# Substitutions in a nanobody against a bacterial SIS domain

The target is a bacterial SIS domain-containing protein.

Target sequence: QQLMVIGRGAGFAIAQEAALKLKETSAIQAEAFSSAEVRHGPMALIGDNYPLLVFAPRGAEQAGLLSLAADMRQRGASVLLAAPDDITERDLTL

Starting nanobody, numbered sequentially along the chain: QVQLQESGGGLVQPGGSLRLSCAASGTTISNKAMGWYRQAPGKERELVASIFSNGFTIYAESVEGRFTISRDNVKNTLYLQMNSLKPEDTAMYYCRDINTSSWGQGTQVTVSS

A model of the two together, with the target as the first chain:
């Protein structure tokens, strides 16, 4: 079972911590990626219903992370978005 | 085409338990990400629990350890077991097909003495 955890900048540190916690508590292969790594590498490997967790805190990188979440949803991935309370499309509040 | 029908809500005392059900038709929940969301008065809708097609689950911090999401793929039904309920859990609870953004009509949970 695999889960991709995505962040960038400050959001990447959050993604790394979340991935470590998930590995420790759920016996799931969870790996953190930057949004740039996803767009330049494994994006072609993300199939329908692939689990993604995207961390998009406030900051300069937020817009790119929100765009990635939307793009991945259009590709059929199962995306959960964690973002501050002013982001209406969020699933989880940071 | 996708229809999601929640049931199981009600009035319960603090510390009590409820199990919510979401019967799905027009979709097969075993191959999709499904979730329970809630909306309390004056607040925005938020994820409570989700389950991915591979069985992986994610919970909101406020409910972790108290709520359990599960599904019965034969009955095509999603469940939320809610234990140790608190007044802060009072909300309308919605079932969602996360991939298609299809929502149910909701079931009210009220935790009050």
């Amino acid at each position: 079972q695999q889960l991709m955890v995505i962040g960038r900048g400050a959001g990447f540190a959050i993604a790394q911590e979340a991935a470590l916690k998930l590995k420790e508590t759920s016996a799931i292969q969870a790996e953190a990626f930057s949004s740039a790594e996803v767009r330049h590498g494994p994006m072609a490997l993300i199939g329908d219903n692939y689990p993604l967790l995207v961390f998009a805190p406030r900051g300069a990188e937020q817009a790119g992370l929100l765009s990635l979440a939307a793009d991945m949803r259009q590709r059929g991935a199962s995306v959960l978005l964690a973002a501050p309370d002013d982001i209406t499309e969020r699933d989880l509040t940071l | 085409q996708v229809q999601l029908q929640e049931s199981g809500g009600g009035l319960v005392q603090p510390g009590g338990s409820l199990r919510l059900s979401c019967a799905a038709s027009g979709t097969t929940i075993s191959n999709k990400a499904m979730g329970w969301y809630r909306q309390a008065p004056g607040k925005e809708r938020e994820l409570v629990a989700s389950i991915f097609s591979n069985g992986f689950t994610i919970y909101a911090e406020s409910v972790e350890g108290r709520f359990t999401i599960s599904r019965d793929n034969v009955k095509n039904t999603l469940y939320l077991q809610m234990n140790s309920l608190k007044p802060e859990d009072t909300a309308m609870y919605y079932c969602r097909d996360i991939n298609t953004s299809s929502w149910g009509q909701g079931t009210q949970v009220t935790v009050s003495s």

The structures and binding effects described here, however plausible, are computed predictions and not measurements.

## F to P at position 52, F to W at position 56

Introduced into the starting binder, these CDR2 substitutions are a large predicted setback for binding. In the parent, F52 rests on target P51, S78 and L80, and F56 on target L3, L22 and I28. The variant has no reliable pose. Proline may distort the loop and tryptophan may crowd it, but their effects cannot be separated.

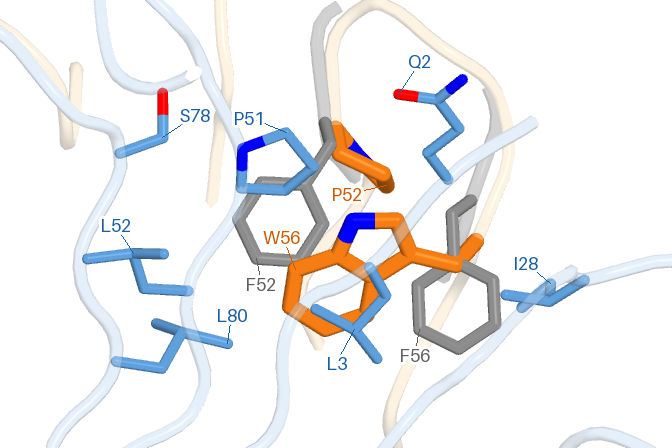
F to P at position 52 and F to W at position 56 near target L3, I28, P51 and L80, with old side chains gray, new ones orange and target residues blue. The close-ups each come from a single predicted structure, whose polar contacts are dashed; the text counts only contacts that most of the models share.

## N to H at position 54, R to L at position 96

In this variant, the modelled interaction is greatly weakened. The parent's N54 hydrogen-bonds to the backbone of target Q2, and its R96, in CDR3, forms a salt bridge with target D91. Leucine cannot pair with that charge, but with no dependable pose, either substitution could be responsible.

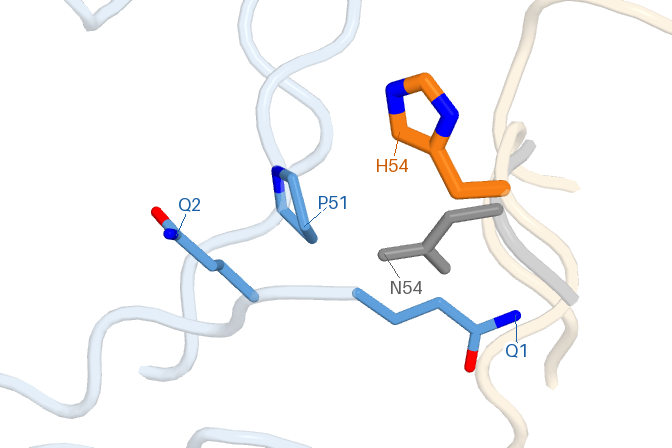
N to H at position 54, beside target Q1, Q2 and P51.

## K to S at position 32, I to L at position 58

The predicted call for this pair is essentially no effect on binding. Binder K32, in CDR1, only grazes target N49, so serine has little contact to lose. At CDR2 position 58, leucine packs on target L53 where isoleucine packed on L80, apparently an even hydrophobic trade. The parent stays.

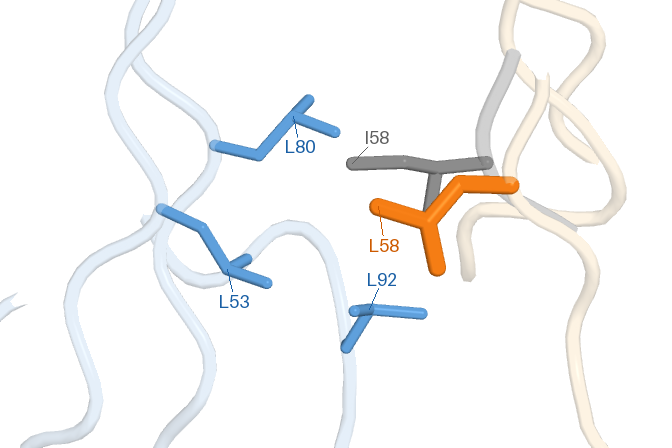
I to L at position 58, with target L53, L80 and L92.

## F to L at position 52, I to T at position 58

Relative to the parent, these substitutions are likely to be very detrimental to binding. Both original side chains lie against target L80, and no convincing pose emerges without them. A smaller leucine and a more polar threonine may together leave this hydrophobic surface poorly covered.

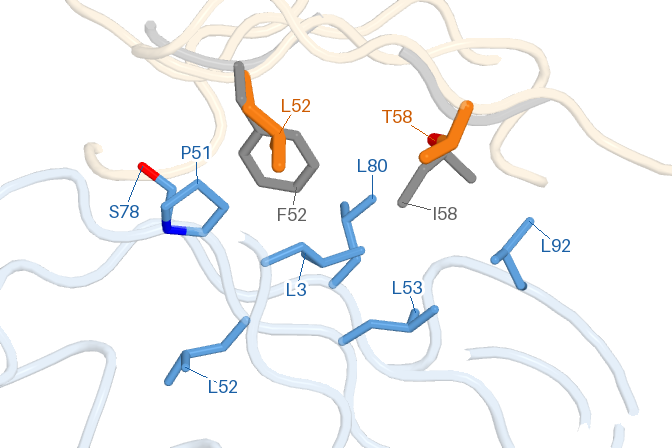
F to L at position 52 and I to T at position 58, laid onto the parent's pose near target P51, L53 and L80.

## S to V at position 53, F to G at position 56

Together, these CDR2 substitutions are a predicted improvement for binding. Valine packs against target N49, which serine hardly reached. Glycine gives up the ring's contacts with target L3, L22 and I28, while binder I98 gains target S78 and the R96 salt bridge disappears.

Those losses make the gain hard to explain from contacts, though removing the ring may let the loop settle better. This variant becomes the parent.

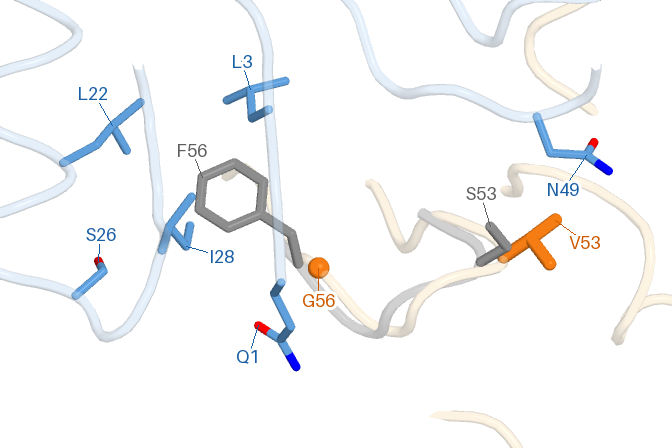
S to V at position 53 and F to G at position 56, with target L3, L22, I28 and N49.

## A to G at position 33, F to D at position 52

Here the computed interaction is weakened. Binder position 33, in CDR1, skims target S78 either way. Aspartate keeps target P51 but loses S78 and L80, and binder I58 also leaves L80. A small, charged side chain probably suits this hydrophobic patch poorly, even though the R96 salt bridge returns.

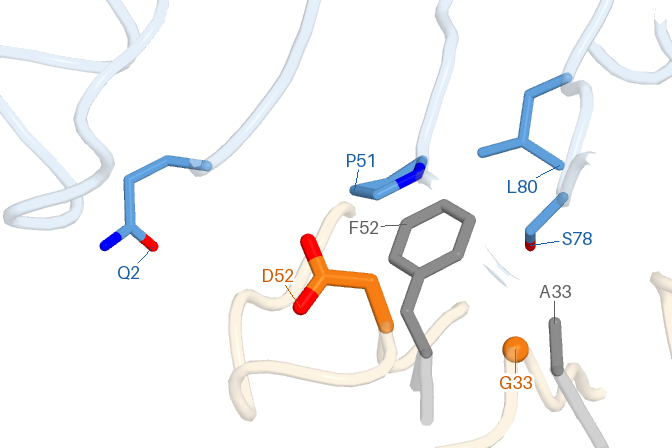
A to G at position 33 and F to D at position 52, near target P51, S78 and L80.

## G to D at position 55, G to Y at position 56

The prediction for replacing both glycines is reduced binding. Each barely reached target Q1. Aspartate finds no steady partner, while tyrosine packs on target L3 and I28, much as the original phenylalanine did. The extra contact brings no net benefit, perhaps because this CDR2 turn needs glycine's backbone freedom.

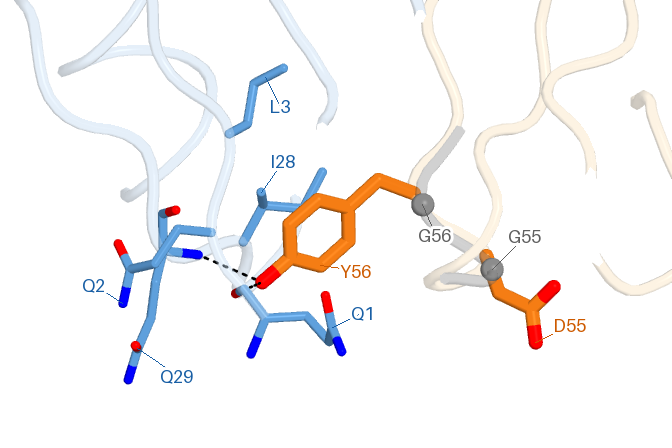
G to D at position 55 and G to Y at position 56, near target Q1, L3 and I28.

## A to L at position 33, S to R at position 101

Compared with the parent, this pair is likely to benefit binding. Leucine packs on target S78 and L80, where alanine scarcely touched S78. Binder S50 also gains L80, although V53 loses target N49. In CDR3, arginine replaces a serine with no steady contact and sits near the like-charged target R73.

The added packing is the more plausible source of the gain, but neither substitution is tested alone. Both are carried forward.

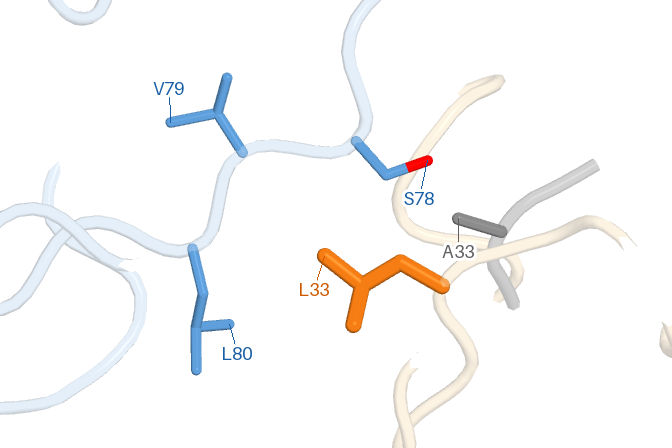
A to L at position 33, against target S78, V79 and L80.

## N to D at position 99

Introduced alone, this CDR3 substitution is an improvement for predicted binding. Aspartate packs on and hydrogen-bonds to target S78 just as asparagine did, so the contacts do not explain the gain. A charged acceptor may make a stronger hydrogen bond at nearly the same size. D99 joins the parent.

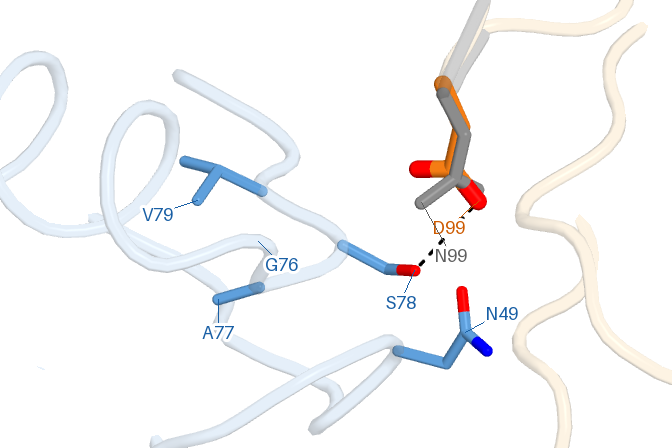
N to D at position 99, with target N49, G76 and S78.

## N to I at position 54, I to L at position 58

In this variant, the modelled interaction is preserved. Isoleucine at 54 loses a hydrogen bond to the backbone of target Q1 but extends its packing to target Q2, L3 and P51. Leucine at 58 keeps target L22 and L53 and loses L80. Gains and losses seem to cancel, and the parent stays.

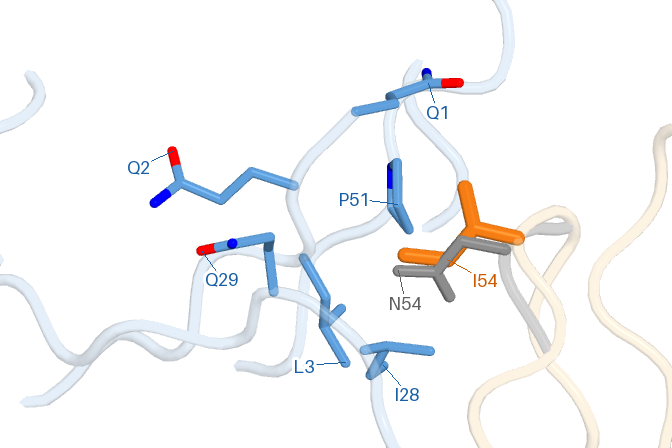
N to I at position 54, among target Q1, L3, I28 and P51.

## G to F at position 55, R to H at position 101

The predicted call here is sharply reduced binding. Phenylalanine packs on target Q2, L3, I28 and P51, where glycine only brushed S26 and I28. Histidine removes the like-charge pairing with target R73. Both look helpful locally, but binder N54 loses its hydrogen bond and F52 shifts its contacts, suggesting that bulk at 55 displaces the loop.

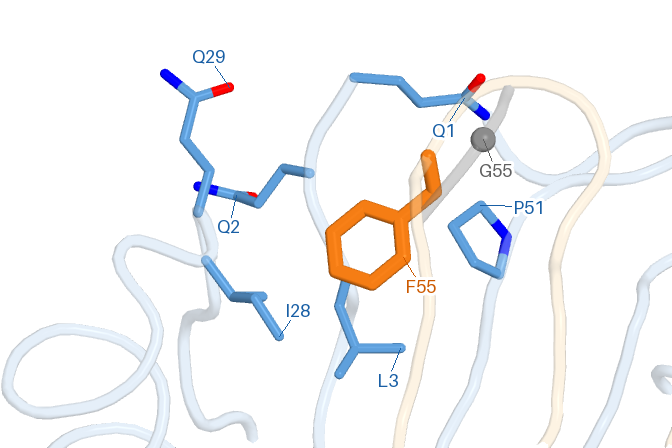
G to F at position 55 near target Q2, L3, I28 and P51, with the old binder laid onto the new pose.

## I to F at position 58

This single substitution is likely to be highly detrimental to binding. Isoleucine fits among target L22, L53 and L80, whereas phenylalanine keeps only L53 and reaches L92. Binder Y37 also loses its hydrogen bond to target D91. Since leucine is tolerated here, the ring's size and shape are the probable trouble.

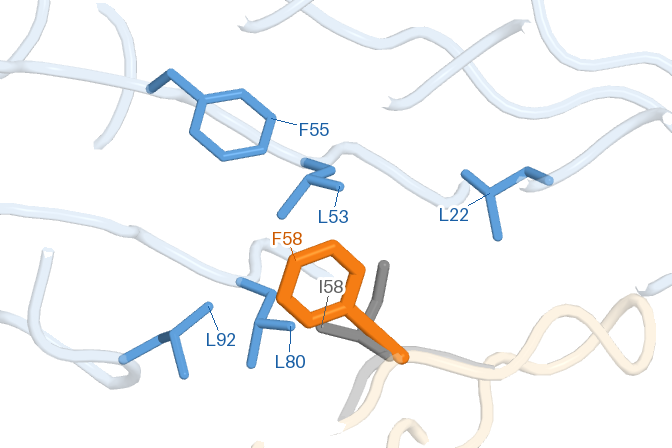
I to F at position 58, among target L22, L53, L80 and L92.

## G to W at position 55, D to Q at position 99

Introduced together, these substitutions are a major setback for computed binding. Tryptophan makes no lasting contact, and binder N54 again loses its hydrogen bond. Glutamine trades the hydrogen bond with target S78 for bonds to target D48 and the G76 backbone. Either substitution could be costly, though every replacement of binder G55 has accompanied a predicted loss.

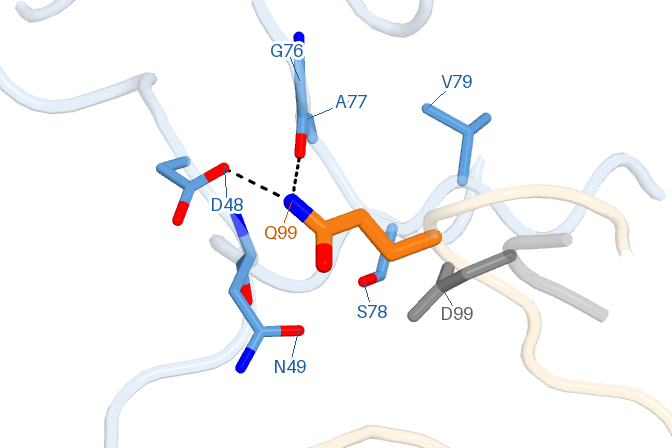
D to Q at position 99, with target D48, N49, G76 and S78.

## T to L at position 57, I to L at position 58

In this CDR2 variant, the predicted interaction is strengthened. Position 57 loses its side-chain hydrogen bond to target S26 but keeps the backbone one. Leucine at 58 withdraws from target L22 and L53 and only grazes L80 and L92. Meanwhile, binder Y37 and I98 gain packing on target D91.

The local contacts do not explain the gain, which may come from a shift across the interface. This variant becomes the parent.

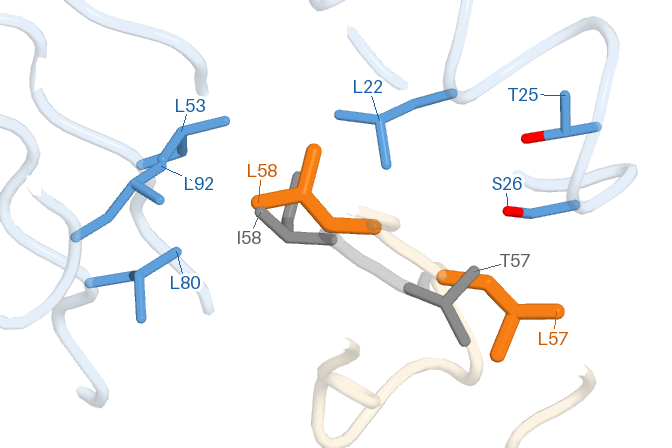
T to L at position 57 and I to L at position 58, near target L22, S26, L53 and L80.

## N to K at position 54

The prediction for lysine here is much reduced binding. It still touches target Q1 but loses the hydrogen bond to that backbone and the packing on P51. Binder L57 also loses its bond to target S26. Isoleucine was tolerated without hydrogen bonding at 54, so lysine's length or charge is the likelier problem.

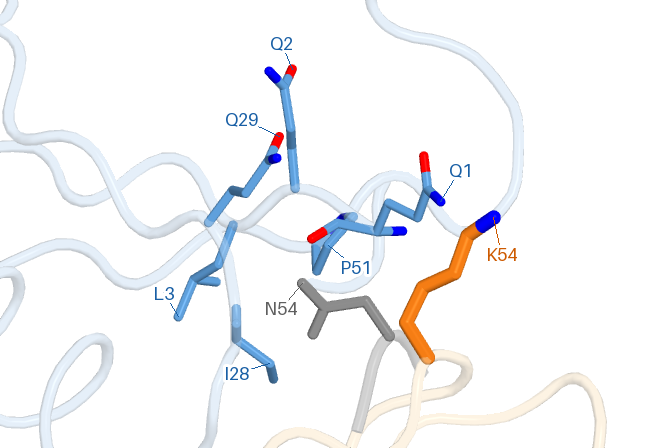
N to K at position 54, near target Q1, Q2 and P51.

## R to P at position 96, R to Y at position 101

Relative to the parent, these CDR3 substitutions are likely to harm binding severely. No trustworthy pose is found. Proline cannot maintain the salt bridge with target D91 and may distort the base of the loop, while tyrosine would remove the like charge near target R73. Proline is the more natural suspect, but it is not isolated.

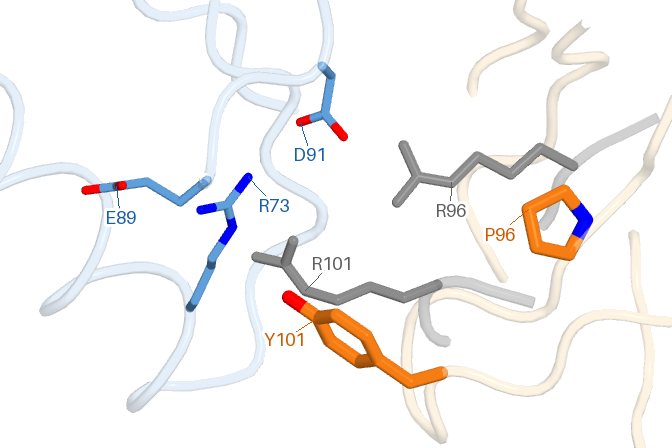
R to P at position 96 and R to Y at position 101, with target R73, E89 and D91.

## L to S at position 57

Introduced into the parent, serine is a neutral change for predicted binding. Both residues hydrogen-bond to target S26 through their backbone, which probably explains why the side chain matters little. L57 is retained.

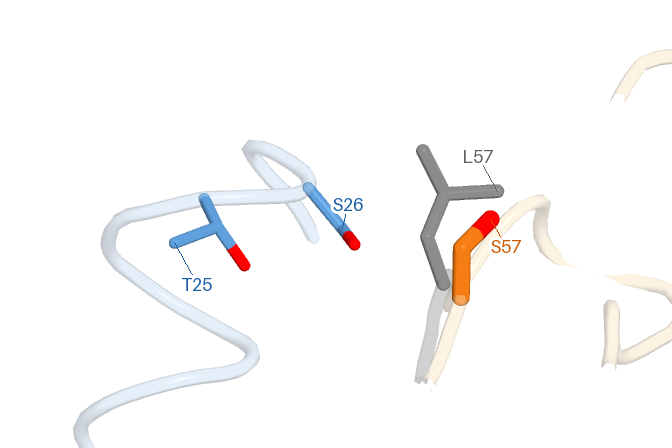
L to S at position 57, beside target T25 and S26.

## What the predictions favor against this target

The best design carries L33, V53, G56, L57, L58, D99 and R101. It is predicted to bind far better than the starting nanobody, with a confidently modelled interface.

Final sequence: QVQLQESGGGLVQPGGSLRLSCAASGTTISNKLMGWYRQAPGKERELVASIFVNGGLLYAESVEGRFTISRDNVKNTLYLQMNSLKPEDTAMYYCRDIDTRSWGQGTQVTVSS

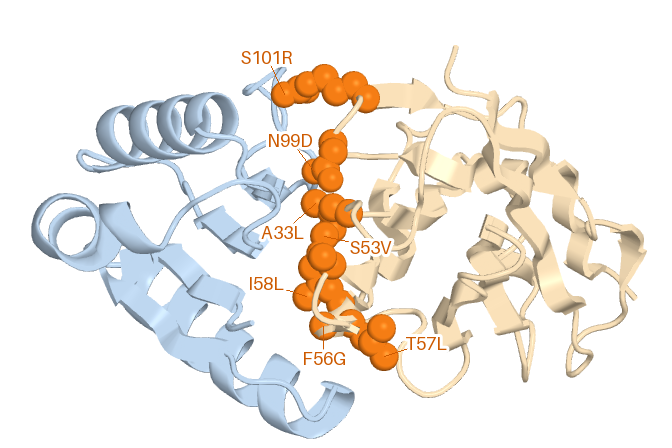
The final complex, with the target pale blue, the binder pale orange and side chains that differ from the start as orange spheres.

The predictions favor hydrophobic cover for the target's strands. Binder L33, L47, F52 and I98 converge on target L80, and F52 also reaches target L3, P51 and L53. Position 52 appears to need its aromatic ring, while 58 accepts isoleucine or leucine.

Around this core, the favored polar contacts are binder D99 with target S78, Y37 and R96 with target D91, E44 with target R90, and E64 with target K21. Binder position 54 takes asparagine or isoleucine, and position 57 contributes mainly its backbone.

The clearest things to avoid are phenylalanine at binder position 58 and lysine at 54, each strongly unfavorable alone in the predictions. Paired substitutions also argue for keeping F52, R96 and the glycines at 55 and 56, where larger side chains can add contacts while predicted binding falls.